Mutational analysis of a minibinder against a Kribbella immunity protein

A histidine on a strand of the target lay against several binder side chains in the starting model, at a site that also included aromatic residues and a helix bearing charged groups. The target was immunity protein 63 of a polymorphic toxin system from Kribbella, possibly a single domain, and the binder had 73 residues. All structures were computed, so every effect on binding is a prediction and not a measurement.

Target sequence: MRAAAVVETVGRIVEARWPTTEAERVGLFAEVGFLDVSGGDRHFTALGGKGQWSTYDDQFLGFSLFLFEGEARPRYDELRRLLIERFGAPLEEWGPAELPAIAWNVRDLVMSMYCHSDQANCVQLALEHAERSAASERRAGAGR

Starting binder sequence: KLVVFFRTTRDFEIVDTFEDDEDGNPQRVITLLEKDDDGRWRVAAATVREIGRGPAVPVDADELDVELEYRPR

In silico complex, binder last:
Amino acid sequence: MRAAAVVETVGRIVEARWPTTEAERVGLFAEVGFLDVSGGDRHFTALGGKGQWSTYDDQFLGFSLFLFEGEARPRYDELRRLLIERFGAPLEEWGPAELPAIAWNVRDLVMSMYCHSDQANCVQLALEHAERSAASERRAGAGR
Amino acid sequence: KLVVFFRTTRDFEIVDTFEDDEDGNPQRVITLLEKDDDGRWRVAAATVREIGRGPAVPVDADELDVELEYRPR
Repeated sequence: MRAAAVVETVGRIVEARWPTTEAERVGLFAEVGFLDVSGGDRHFTALGGKGQWSTYDDQFLGFSLFLFEGEARPRYDELRRLLIERFGAPLEEWGPAELPAIAWNVRDLVMSMYCHSDQANCVQLALEHAERSAASERRAGAGR
Repeated sequence: KLVVFFRTTRDFEIVDTFEDDEDGNPQRVITLLEKDDDGRWRVAAATVREIGRGPAVPVDADELDVELEYRPR
């Protein structure tokens, strides 16, 4: 899988109407070529990587992907460049300057990327509905 | 400490949980578990986000206090 193909697929996802229902999620995943091998455990494979999708209050929240196993550092650098080219400057960067965690606001979504350069040697890329993500975190922060 | 369980039908598992840290502060932990060539499960990658405090950060698997438990359905 090439970084440019990942960015192209992300572009199609962010331009699509973000799903709310399970049927809408299935439709988006099918349109972009994600395979929902087991809906019950919310895991999938896509873009040569491993994924999980999630919900909040029975609404689709988003997904995380773990990509480029064995090639994390060079693919992270390439993805960072291409994502900035396509979506502009990140909203936020965090951690070491040479290898930050990165977040973008794209439409109603937060996109985030992380480089796991040591043991895992993979890139983590996530997309979540911004408002639903914030609500889920407020509920968790409120505790019990 | 994160207790993770998984099934035998896949060679990976991703766990997305809300946990308290050692001081009782809420955090979101996303963990990738993988089955290696010897058939052993390990934490392959993780990110931790302190709720209400900036973005998630990747953490080394060795820094997580993770207990792996197989839990059949």

Mutations refer to the binder. The baseline was the best design at the time of each trial.

Trial 1. E13A+R42D improved predicted binding and became the baseline. In binder strand 2, E13 had rested against target H43, which alanine only grazed. In strand 4, R42 had brushed target Q119, and aspartate made no lasting contact. Binder D60 and A61 now engaged Q119, and I14 reached target K50. The benefit may therefore have been indirect.

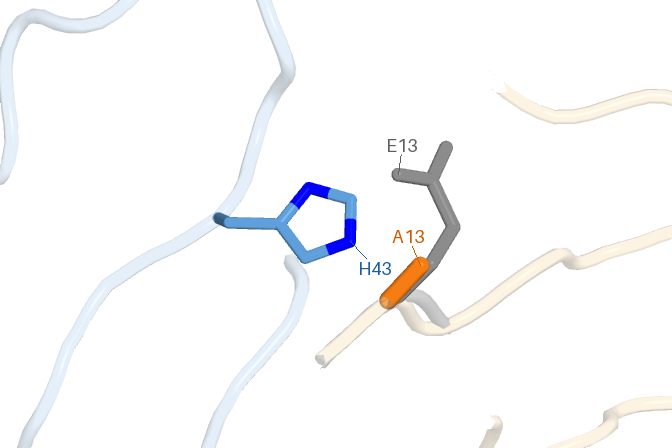
E13A beside target H43, with the old side chain gray, the new one orange and target residues blue. In every panel, a dashed line is a polar contact in that particular model; only those that persist from model to model count as bonds in the text.

Trial 2. With A45H+G54K, predicted binding was greatly reduced. Binder A45, in strand 4, had lain against target H116, while loop residue G54 had no consistent partner. The variant could not be placed reliably. Histidine may have crowded the interface, or the loop may have needed glycine's flexibility.

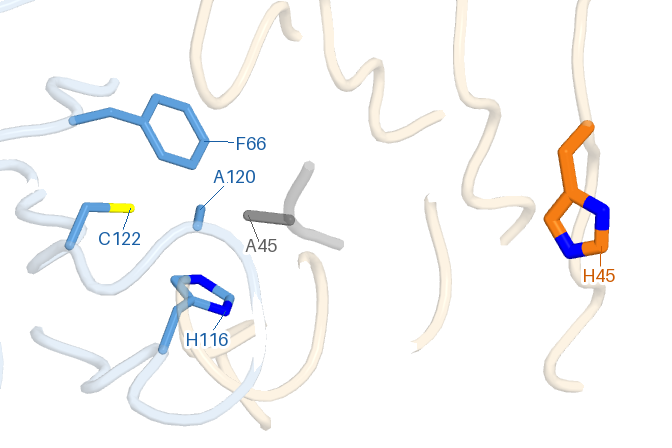
A45H overlaid on the baseline pose, near target F66, H116, A120 and C122.

Trial 3. D16L+L32V gave much lower predicted affinity. Binder D16, in strand 2, had lightly touched target Q52 and S54, and L32, in strand 3, had leaned on target F66. No dependable binding arrangement emerged. The shorter valine may have fallen short of the ring, although leucine also put a nonpolar group beside polar neighbors.

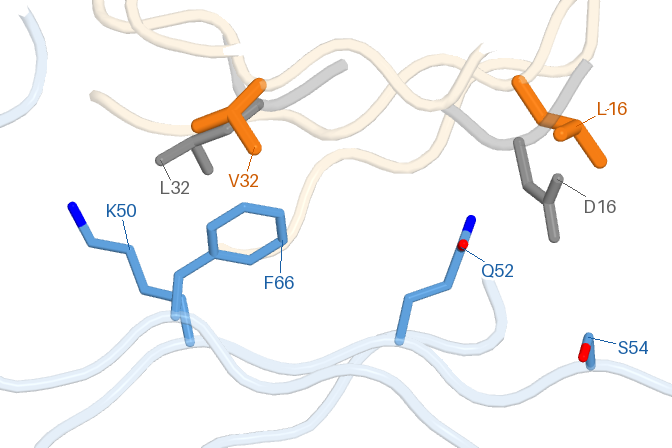
L32V and D16L overlaid on the baseline pose, near target K50, Q52, S54 and F66.

Trial 4. Predicted affinity was higher with P58V+A61V, and both loop mutations were carried forward. Binder P58 had contacted target Y114, whereas valine also reached L99 and H116. V61 kept alanine's contact with target Q119. The branched side chain at 58 plausibly covered this largely nonpolar patch more fully, though its contribution was not isolated.

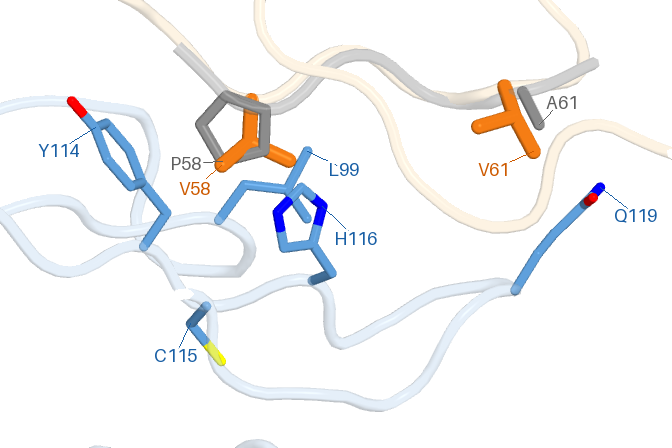
P58V and A61V with target L99, Y114, H116 and Q119.

Trial 5. N25H+A44T sharply reduced predicted binding. Binder N25, in strand 3, had no persistent target contact, but A44, in strand 4, had formed a backbone-to-backbone hydrogen bond with target A120. The variant's position was uncertain. Threonine retains the same backbone groups, so any harm from it probably arose from its bulk hindering close approach.

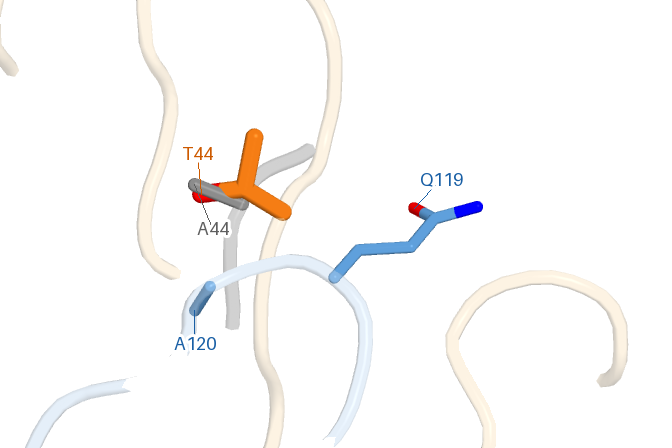
A44T beside target Q119 and A120.

Trial 6. For D16Q+L32F, predicted affinity was far lower. The mutations replaced binder D16, near target Q52 and S54, and L32, against target F66, and again left no credible complex. Together with trial 3, this suggested that F66 suited a partner of leucine's size. However, both variants also lost D16, which could equally explain the results.

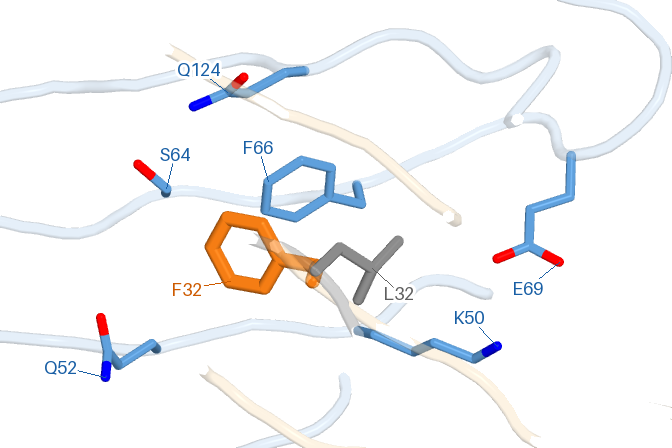
L32F overlaid on the baseline pose, near target K50, Q52, S64 and F66.

Trial 7. I51V+V58P reduced predicted binding. Binder loop residue 51 still lay against target E137 after shortening. The restored proline at 58 touched target L99 and Y114 but lost H116, while binder P26 gained a contact with target A140. This agreed with trial 4 in favoring valine at 58, although I51V may have contributed.

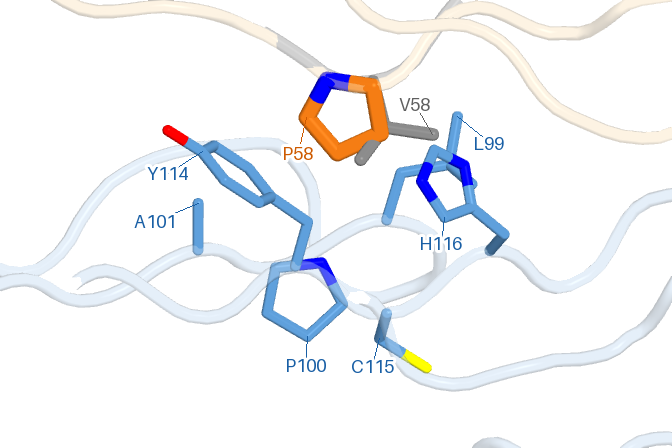
V58P with target L99, Y114 and H116.

Trial 8. Predicted binding was severely reduced by I14T+P55L. Binder I14, in strand 2, had nestled among target H43, K50, G51, Q52 and F66, with backbone hydrogen bonding to H43 and Q52. Loop residue P55 had rested on target W94. The variant had no well-defined placement. Threonine offers less nonpolar surface, and leucine lacks proline's rigidity, so either could have been responsible.

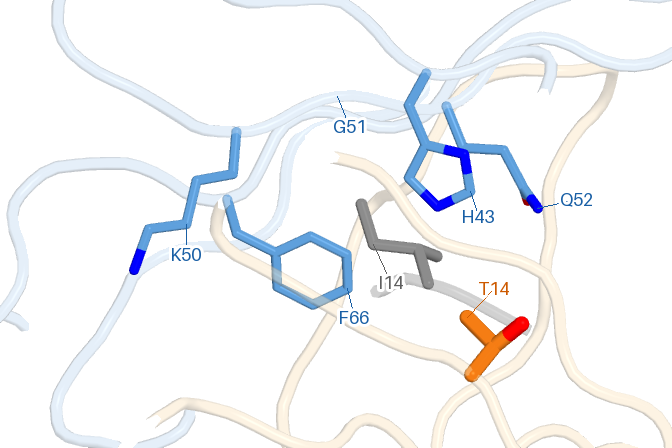
I14T overlaid on the baseline pose, among target H43, K50, G51, Q52 and F66.

Trial 9. I14L+V61D led to much lower predicted affinity. Binder I14 had occupied the patch between target H43 and F66, and V61 had touched target Q119. The model did not settle on a bound position. If position 14 drove both this loss and that of trial 8, it needed nonpolar bulk and the β-branching that favors strands. Alternatively, D61 added negative charge near the acidic target residue D118.

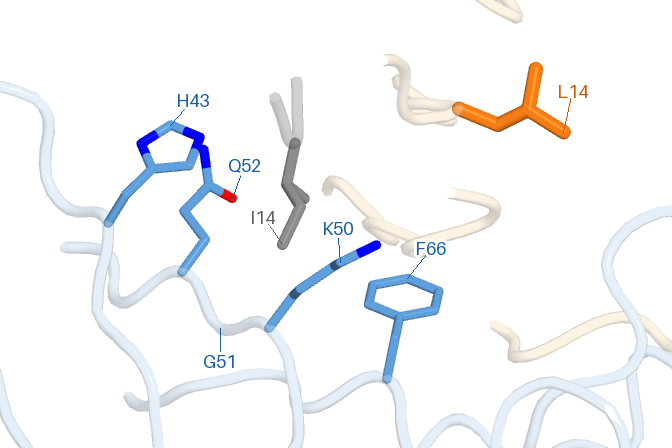
I14L overlaid on the baseline pose, among target H43, K50, G51, Q52 and F66.

Trial 10. F12L+P55F strongly reduced predicted binding. In the binder's loops, F12 had lain against target H43 and K50, and P55 against target W94. The new contacts could not be assigned with confidence. Leucine removed a flat aromatic face, while phenylalanine, like leucine in trial 8, may have loosened the loop beside W94.

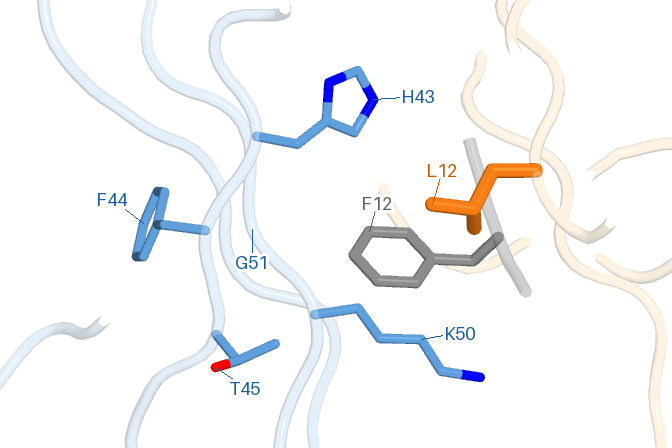
F12L overlaid on the baseline pose, near target H43, T45 and K50.

Trial 11. Predicted binding was improved by T31L+D60S, which became the baseline. Binder position 31, in strand 3, had no regular target contact before or after. Loop residue D60 had sat close to the like charge of target D118, and serine instead formed a hydrogen bond with it. Binder P26 also reached target A140. Exchanging repulsion for a hydrogen bond was the likeliest explanation, though L31 may have helped the fold.

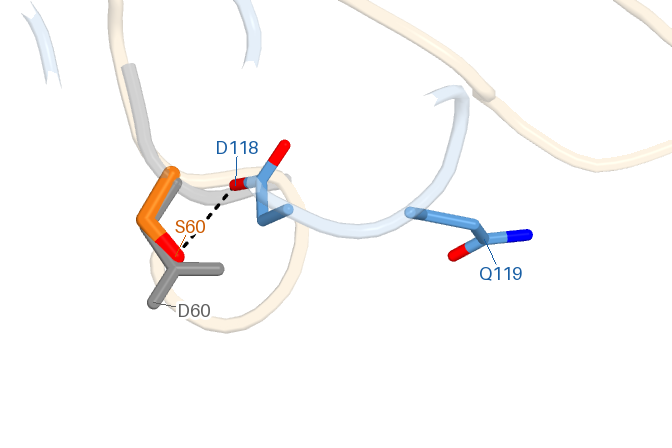
D60S beside target D118 and Q119.

Trial 12. I51D+S60H yielded far lower predicted affinity. Binder I51 had lain against target E137, a contact that aspartate lost. H60 kept hydrogen bonding to target D118 and also touched L99, and binder R10 reached target D36. Because position 60 remained engaged, the more likely cause was replacing a nonpolar contact with an acid near E137.

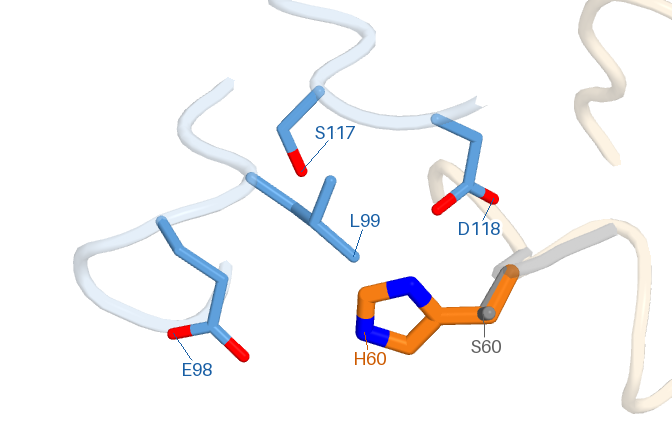
S60H with target L99 and D118.

Trial 13. R10K+A13F left predicted binding essentially unchanged, and neither mutation was kept. Binder loop residue R10 had formed a salt bridge with target D41 and a hydrogen bond to the H43 backbone. Lysine lost both, but still touched H43 and reached target D36. F13 lay more fully against H43 than alanine had. The effects may have offset one another, or both may have been small.

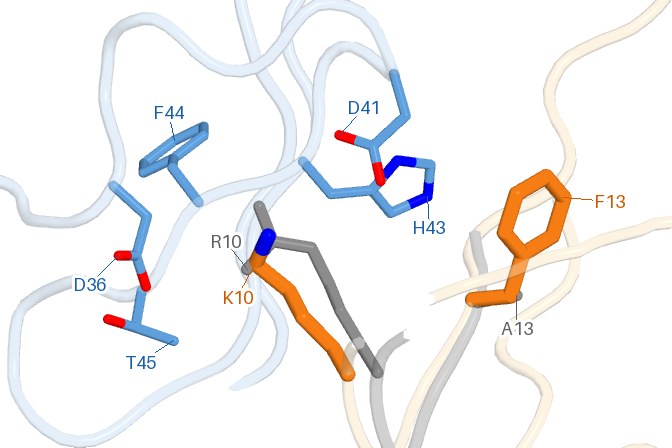
R10K and A13F with target D36, D41 and H43.

Trial 14. With A56I+V59A, predicted affinity was much lower. Binder loop residue A56 had fitted against target Y114 and hydrogen-bonded through its backbone to target W94, whereas V59 had no stable partner on the target. No trustworthy complex was obtained. Isoleucine may have been too large, or V59 may have supported the loop internally.

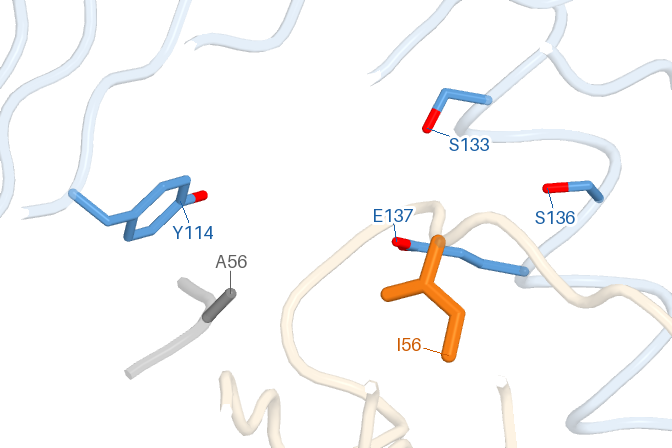
A56I overlaid on the baseline pose, near target Y114, S133, S136 and E137.

Trial 15. F12P+A13D greatly reduced predicted binding. Binder F12 had spanned target H43, T45 and K50, but proline retained only K50. D13 formed a hydrogen bond with H43, which alanine had merely skimmed. Binder R10 gained packing against target D41 but lost its bond to the H43 backbone, and binder D20 lost its salt bridge with target R144. Losing the aromatic ring may have shifted the binder as a whole.

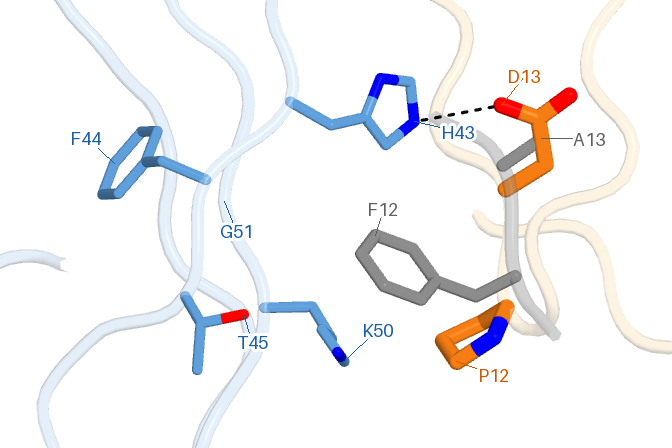
F12P and A13D with target H43, T45 and K50.

Trial 16. Predicted affinity was far lower for F12I+A45V. Binder F12 had covered target H43, T45 and K50, and A45 had fitted against target F66 and H116. The binding geometry was unresolved. The result matched earlier losses on removing the ring at 12 or enlarging 45, but did not separate them.

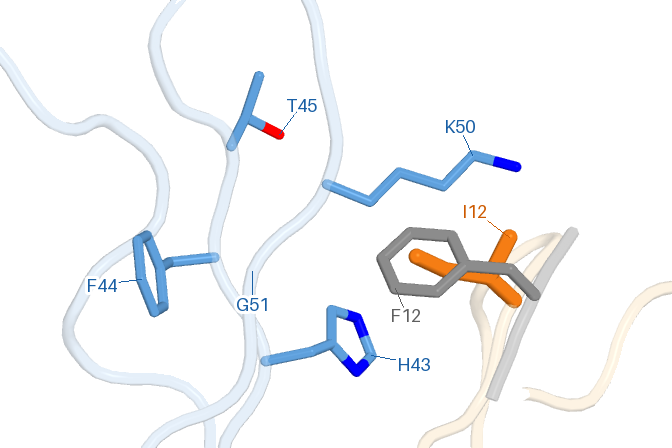
F12I near target H43, T45 and K50.

The best design was that of trial 11, carrying E13A+T31L+R42D+P58V+D60S+A61V. Its predicted binding was greatly improved over the start, and its interface was modeled with confidence.

Final binder sequence: KLVVFFRTTRDFAIVDTFEDDEDGNPQRVILLLEKDDDGRWDVAAATVREIGRGPAVVVSVDELDVELEYRPR

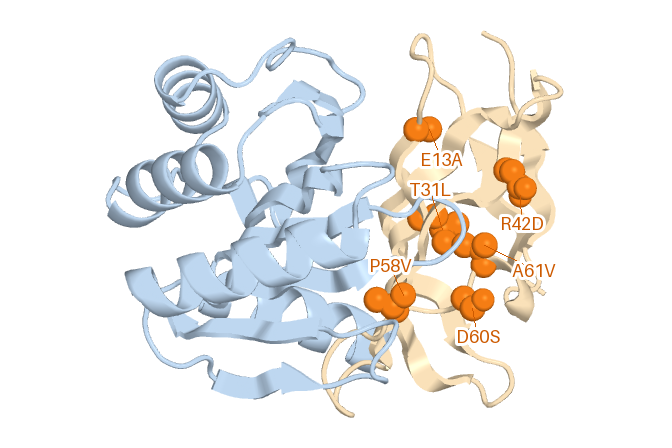
The final complex, with the target pale blue, the binder pale orange and side chains differing from the start shown as orange spheres.

Overall, the predictions favored keeping the binder's nonpolar core contacts: aromatic F12 against target H43, branched I14 between H43 and F66, and L32 on F66. They favored small residues at binder 44, 45 and 56, beside target A120, F66/H116 and Y114 respectively, and proline at 55 on W94. The preferred binder loop placed V58 on target L99, Y114 and H116, a neutral hydrogen-bond donor at 60 beside D118, and V61 on Q119. Salt bridges joined binder R10, D20, R28, E34 and R49 to target D41, R144, E128, K50 and E137, respectively, although only R10 was varied. The predictions argued against reshaping the core side chains, enlarging the alanines at 44, 45 and 56, or placing acids near target D118 and E137. Because mutations were tested in pairs, each positional preference remained an inference.